Scientist: The binder covers a patch of the bacterial toxin CcdB where loops and strands meet a helix, a surface mixing hydrophobic, polar and charged side chains.

The target sequence is: MTQFDVYCNHGRGREHYPYFMVLQHDLFDALSTRLVVPLAHRGGLVPVKGIHLCLSIEGKECLVLMDLMTSVDRQRLARTPVGSAQSLRTEIIAALDLLVTGI

The starting design, an 81-residue helical minibinder, is: SKEDVLRDLIRRMGGADMAAMIAFAKGDRLAAFRSARTMLRLDEEIDDLFSPAEKKRVNEQEAGYIEQANRELQATLKALQ

Here is the predicted structure of the unmutated complex.
Amino acid sequence: MTQFDVYCNHGRGREHYPYFMVLQHDLFDALSTRLVVPLAHRGGLVPVKGIHLCLSIEGKECLVLMDLMTSVDRQRLARTPVGSAQSLRTEIIAALDLLVTGI
Amino acid sequence: SKEDVLRDLIRRMGGADMAAMIAFAKGDRLAAFRSARTMLRLDEEIDDLFSPAEKKRVNEQEAGYIEQANRELQATLKALQ
Repeated sequence: MTQFDVYCNHGRGREHYPYFMVLQHDLFDALSTRLVVPLAHRGGLVPVKGIHLCLSIEGKECLVLMDLMTSVDRQRLARTPVGSAQSLRTEIIAALDLLVTGI
Repeated sequence: SKEDVLRDLIRRMGGADMAAMIAFAKGDRLAAFRSARTMLRLDEEIDDLFSPAEKKRVNEQEAGYIEQANRELQATLKALQ
């Protein structure tokens, strides 16, 4: 499990949030929990600029919902990643800057 | 030394990662966002300054510290449930 890897949500809420992006560094790989950010399919959603980031997963346009970052049990994640948000690292850090400053 | 700098950055990055998880367990979302931001900024600094081989070597030297930190974090998270 590598930071920024995207996994299918195998647990509750997968109808609304089909994927999770892992933020947790793999130094703590022995933990049962993971720090994650959910993804939703773009659909008709109106993204909050700078907070909801665009990413294509499995050929579908998704939003990385940085404001919904949370902690989940590892068992809620599939065993194999389906994508990565590493290309969005700068935008992810910028989104956290916005969330911390309370724009 | 260069390895001393890297060791310090890894420990601070790991500490921020743990703090984010603890903050979420306590329901303190703002503290969690702050700690996650700190973790990601430190991780970016580590990647900018050090190679994967250098990171691997220091991580191996830190295995005992990391193992103890994992046990303490797991115990803390369990106590907060």

Colleague: Every structure and binding effect we discuss is computed, and none is measured. Each mutant is built on and compared with the incumbent, the best design so far. Mutations are always in the binder.

Scientist: Is binding gained or reduced with F33R?

Colleague: Greatly reduced, in the prediction. F33, on binder helix 2, rests against target D67, M69 and L99. With arginine, no reliable complex emerges, probably because a charge suits this largely hydrophobic spot poorly.

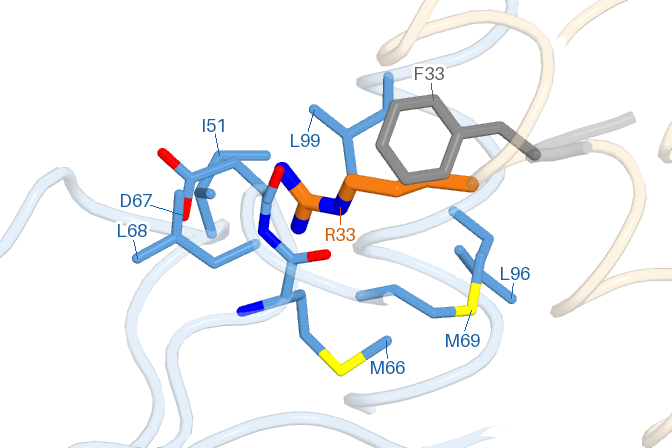
F33R is overlaid on the incumbent's pose, with the old side chain gray, the new one orange, and target residues including D67, M69 and L99 blue. The close-ups each come from a single predicted structure, whose polar contacts are dashed; only those that persist from model to model count as bonds in the text.

Scientist: Does the M13D mutant bind more tightly than the incumbent?

Colleague: No, it is predicted to bind far less tightly. M13, on binder helix 1, leans on H25 in a target loop, and the mutant cannot be placed with confidence. Aspartate may be costly to bury near target L27.

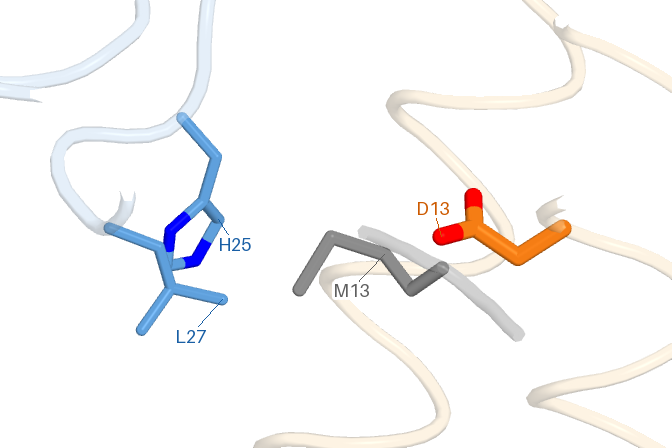
M13D is overlaid beside target H25 and L27.

Scientist: Would R41N disrupt binding?

Colleague: Yes, modelled binding is badly disrupted. R41, on binder helix 2, only grazes target I93, yet the mutant has no dependable pose. That contact doesn't explain the loss.

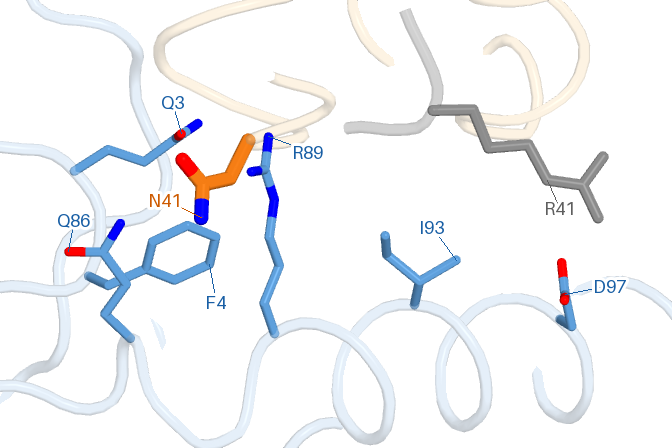
R41N is overlaid near target R89, I93 and D97.

Scientist: Before I put L30R with F33R on the order sheet, does the pair hurt binding?

Colleague: Yes, predicted binding suffers heavily. Binder L30 covers target V100, one helical turn from binder F33, and the double mutant finds no clear placement. F33R is very damaging alone, so the effect of L30R is unknown.

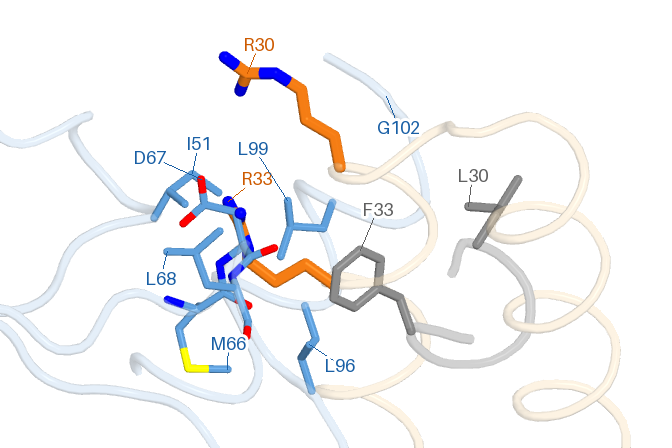
L30R and F33R are overlaid near target D67, L96 and L99.

Scientist: Would ordering D47Y give me a better binder?

Colleague: No, a much worse one is expected. D47, on binder helix 2, forms a salt bridge with target R89. Tyrosine lacks the negative charge, which may be why the mutant's pose is uncertain.

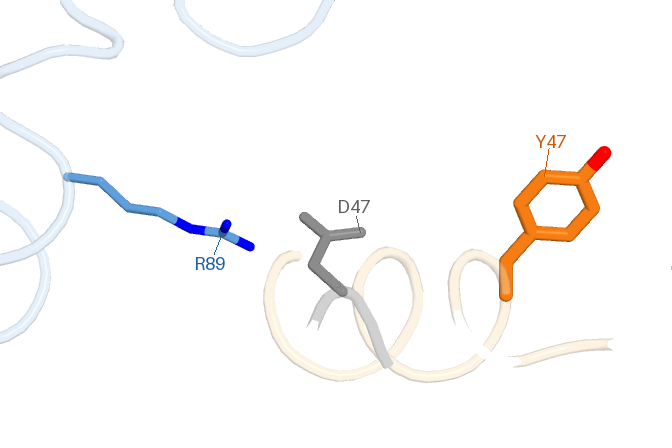
D47Y is overlaid beside target R89.

Scientist: Is binding gained or reduced with L73D?

Colleague: Neither; it is predicted to be about unchanged, and the incumbent stays. L73, on binder helix 3, touches target L31, while aspartate makes no lasting contact. Helix 1 loses some contacts too, but binder N70 picks up target L31 and binder N59 meets target L27, perhaps compensating.

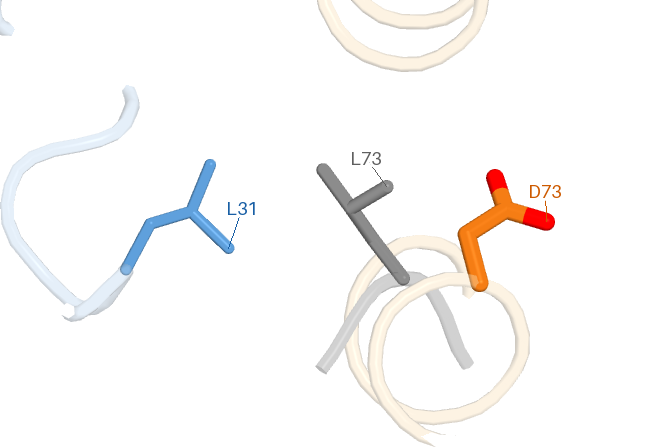
L73D is shown with target L31.

Scientist: Does the F33A mutant bind more tightly than the incumbent?

Colleague: No, far less tightly, by the computation. Alanine removes the ring lying against target D67, M69 and L99, and no convincing complex forms. Since arginine also fares badly, the position seems to need hydrophobic bulk.

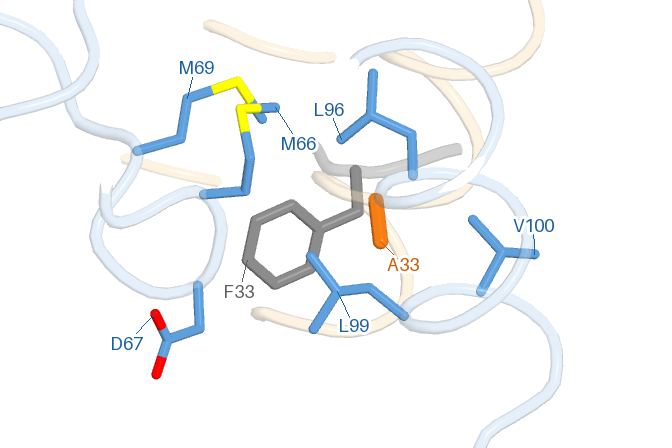
F33A is overlaid near target D67, M69 and L99.

Scientist: Would F24R with D47G disrupt binding?

Colleague: Yes, severe disruption is predicted. F24, on binder helix 1, nestles against target L35, M69 and T70, while binder D47 pairs with target R89. Replacing both leaves the pose unresolved, and this mutant cannot separate their effects.

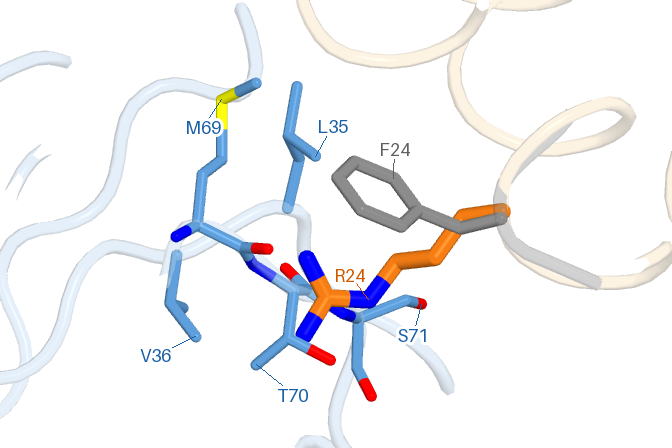
F24R from the double mutant is overlaid near target L35, M69 and T70.

Scientist: Before I order F24R alone, does it hurt binding?

Colleague: Yes, computed binding suffers greatly. Again there is no trustworthy pose, so F24R does such damage even without D47G. Target L35 and M69 presumably offer little to a charged side chain.

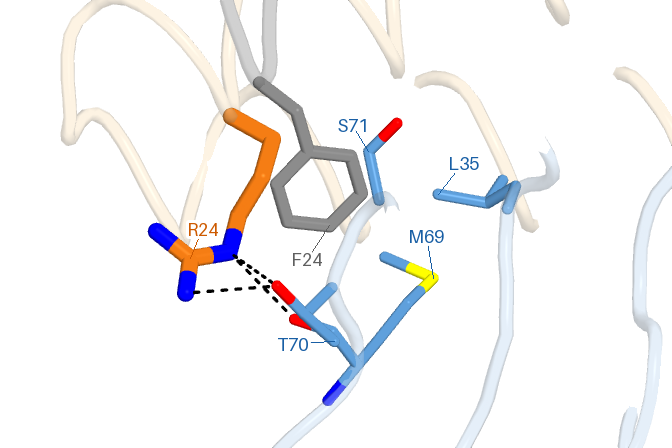
F24R is shown with target L35, M69 and T70.

Scientist: Would ordering M13A give me a better binder?

Colleague: Yes, a far better one in the prediction, and it becomes the incumbent. Where methionine meets target H25, alanine sits against target F28. Binder I10 gains target L27 and F28, although binder D17 and M18 leave that phenylalanine. Binder D17 also switches its hydrogen bond from the target's H25 backbone to Q24. A small, uncharged residue may let helix 1 settle against this loop, which would also fit the M13D result.

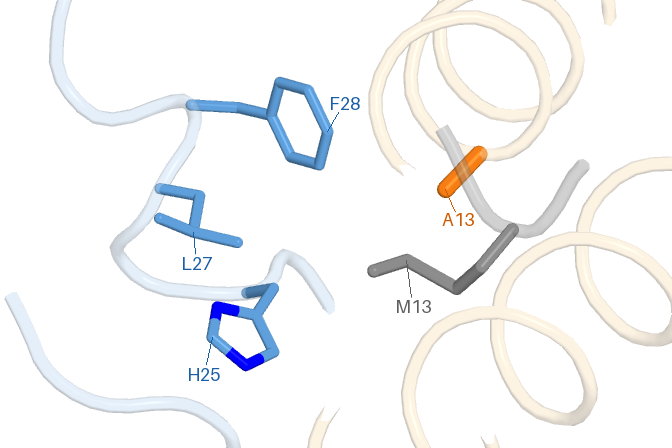
M13A is shown with target H25, L27 and F28.

Scientist: With M13A carried forward, is binding gained or reduced with F24D?

Colleague: Predicted binding is sharply reduced. The ring against target L35, M69 and T70 is gone, and the mutant has no settled placement. This patch appears to reject either charge.

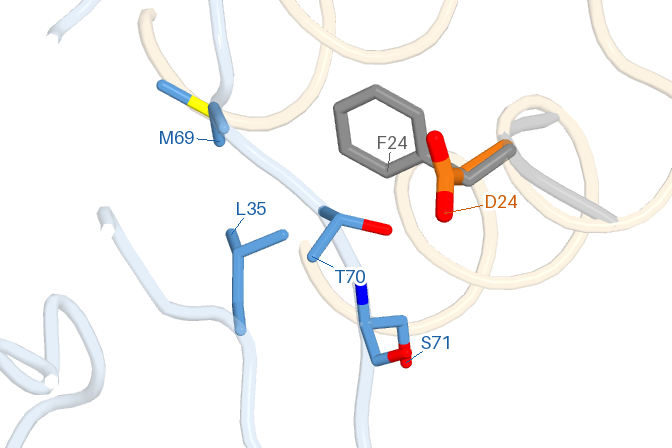
F24D is overlaid near target L35, M69 and T70.

Scientist: Does the R29Y mutant bind more tightly than the incumbent?

Colleague: No, much less tightly, as modelled. R29, on binder helix 2, hydrogen-bonds to the backbone of target D67. Tyrosine holds no stable contact, and binder R37 slips off target V100. Arginine's long, flexible donor probably reaches backbone oxygen that a stiff ring cannot.

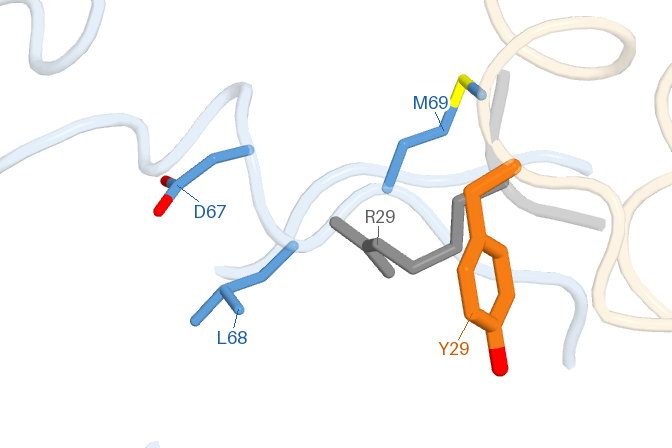
R29Y is shown with target D67, L68 and M69.

Scientist: Would M21F disrupt binding?

Colleague: Yes, a large loss is predicted. M21, on binder helix 1, lies across target strand residues T33, R34, L35 and S71. Phenylalanine gives no reliable complex despite being hydrophobic, suggesting that methionine's slim, flexible shape matters.

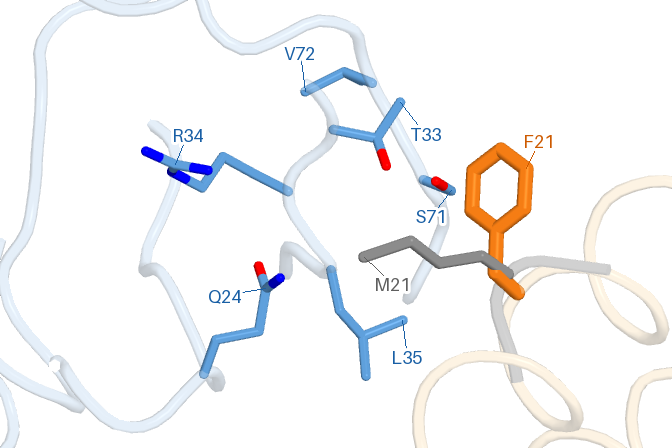
M21F is overlaid near target T33, R34, L35 and S71.

Scientist: Before F24L goes on the order sheet, does it hurt binding?

Colleague: Yes, modelled binding suffers badly. Leucine keeps target M69 and T70 but misses L35. Despite new contacts elsewhere, binder I10 and A13 lose target F28, and binder D17 loses its hydrogen bond to target Q24. Taken with the charged replacements, this suggests a need for the ring's reach as well as its hydrophobicity.

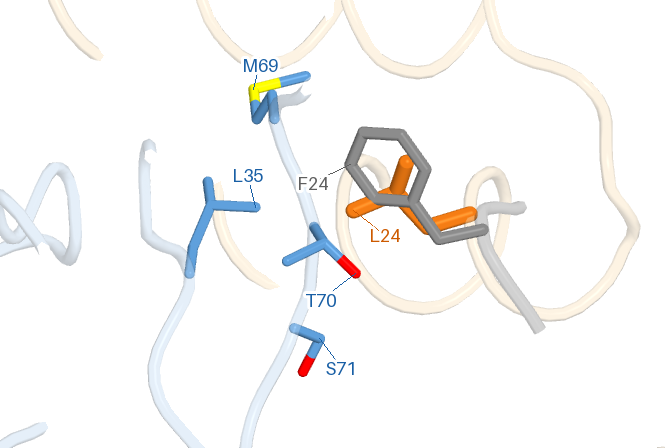
F24L is shown with target L35, M69 and T70.

Scientist: Would ordering D17Y with M21L give me a better binder?

Colleague: No, a far worse one is predicted. On helix 1, tyrosine keeps aspartate's contacts with target Q24 and adds L31, L35 and a hydrogen bond to the T33 backbone. Leucine retains target T33 and L35 but drops R34 and S71, and binder N70 loses its hydrogen bonds to target S32. The losses may outweigh the gains, but neither mutation can be singled out.

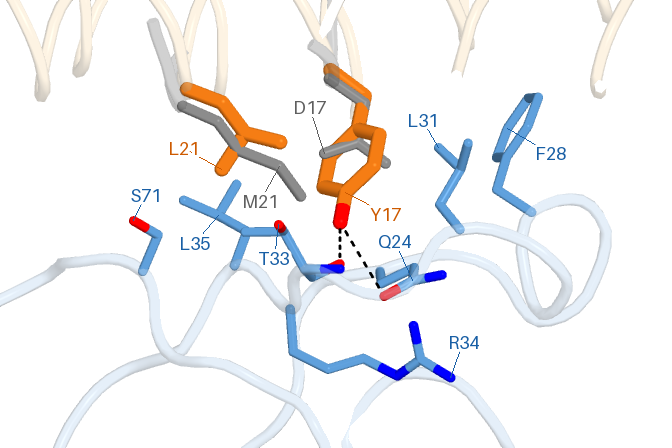
D17Y and M21L are shown with target Q24, L31, T33 and L35.

Scientist: Is binding gained or reduced with G14L and D17L together?

Colleague: Gained, in the prediction, and this mutant becomes the incumbent. On binder helix 1, G14 scarcely reaches target F28, whereas leucine covers both F28 and L31. Binder L17 gives up aspartate's hydrogen bond to target Q24 but lies against Q24, F28, L31 and L35. Burying this hydrophobic surface plausibly outweighs the contacts lost by binder A20 and L40, though the credit belongs to the pair.

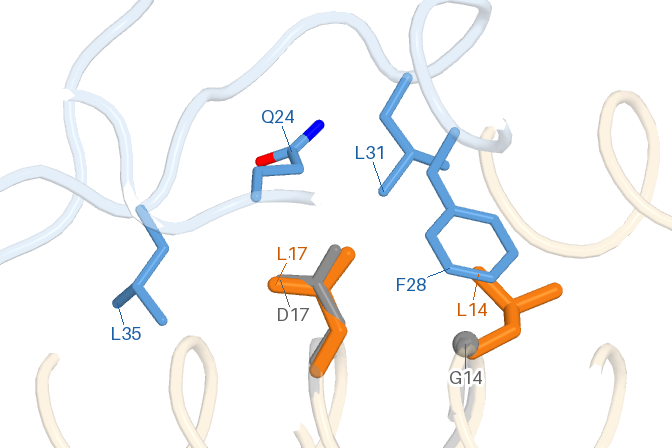
G14L and D17L are shown with target Q24, F28, L31 and L35.

Scientist: Does adding K55Y make that incumbent bind more tightly?

Colleague: No, it is expected to bind about as tightly, so lysine stays. K55, on binder helix 3, just brushes target L27, while tyrosine rests on H25 and L27. Binder D47 loses packing against target H25, and binder I66 against target F28, possibly cancelling the gain.

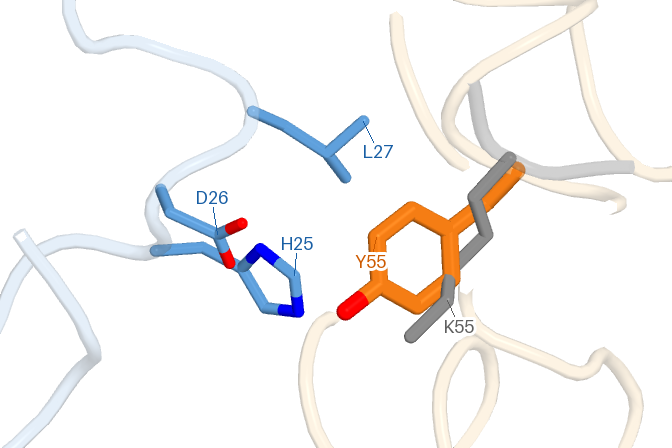
K55Y is shown with target H25, D26 and L27.

Scientist: Would A20M disrupt binding?

Colleague: Yes, predicted binding is weaker. A20, on binder helix 1, hardly meets target L35. Methionine does press against it, but binder F33 loses target L96 and binder I66 loses target F28. The added bulk may nudge the binder out of position.

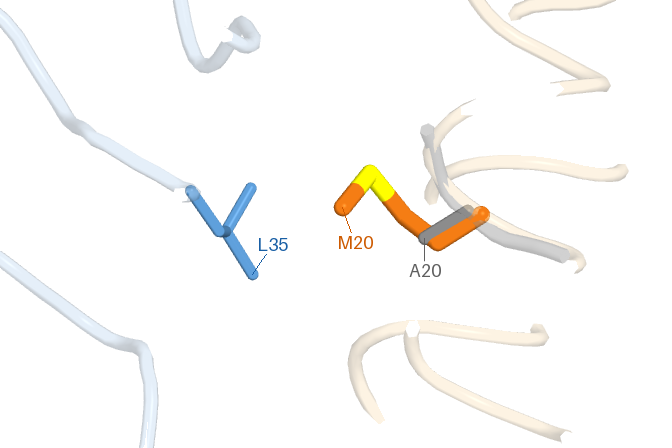
A20M is shown with target L35.

Scientist: Which design comes out best overall?

Colleague: The one carrying M13A, G14L and D17L. It has a confidently modelled interface and is predicted to bind far better than the start.

Its sequence is: SKEDVLRDLIRRALGALMAAMIAFAKGDRLAAFRSARTMLRLDEEIDDLFSPAEKKRVNEQEAGYIEQANRELQATLKALQ

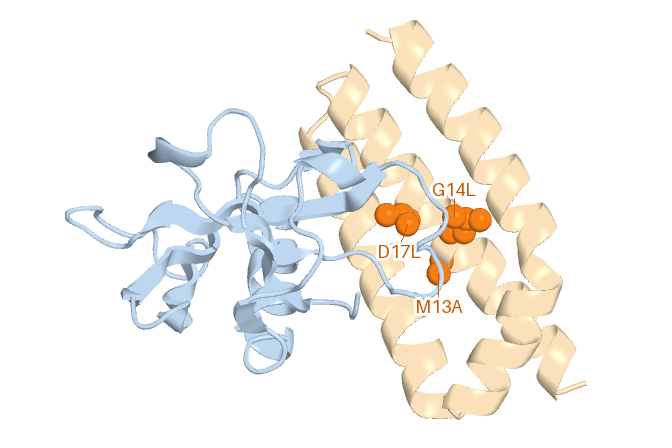
The whole complex shows the target in pale blue and the binder in pale orange, with binder A13, L14 and L17 as orange spheres.

Scientist: What does this target want from a binder?

Colleague: The predictions favor nonpolar cover for target L27, F28 and L31, supplied on binder helix 1 by I10, a small alanine at 13 and the leucine pair at 14 and 17. They favor flexible methionine at binder 21 over the target's strands, and phenylalanines at binder 24 and 33 around target M69.

Polar residues complete the modelled interface. Binder R29 hydrogen-bonds to the backbone of target D67 and M69, binder R37 and R41 form salt bridges with target D97, and binder D47 now hydrogen-bonds to target H25.

The predictions argue against aspartate at binder 13, charged or smaller residues at 24 and 33, extra bulk at 20 and 21, tyrosine at 29 or 47, and asparagine at 41. Binder positions 55 and 73 tolerate the mutations tried, without a predicted gain.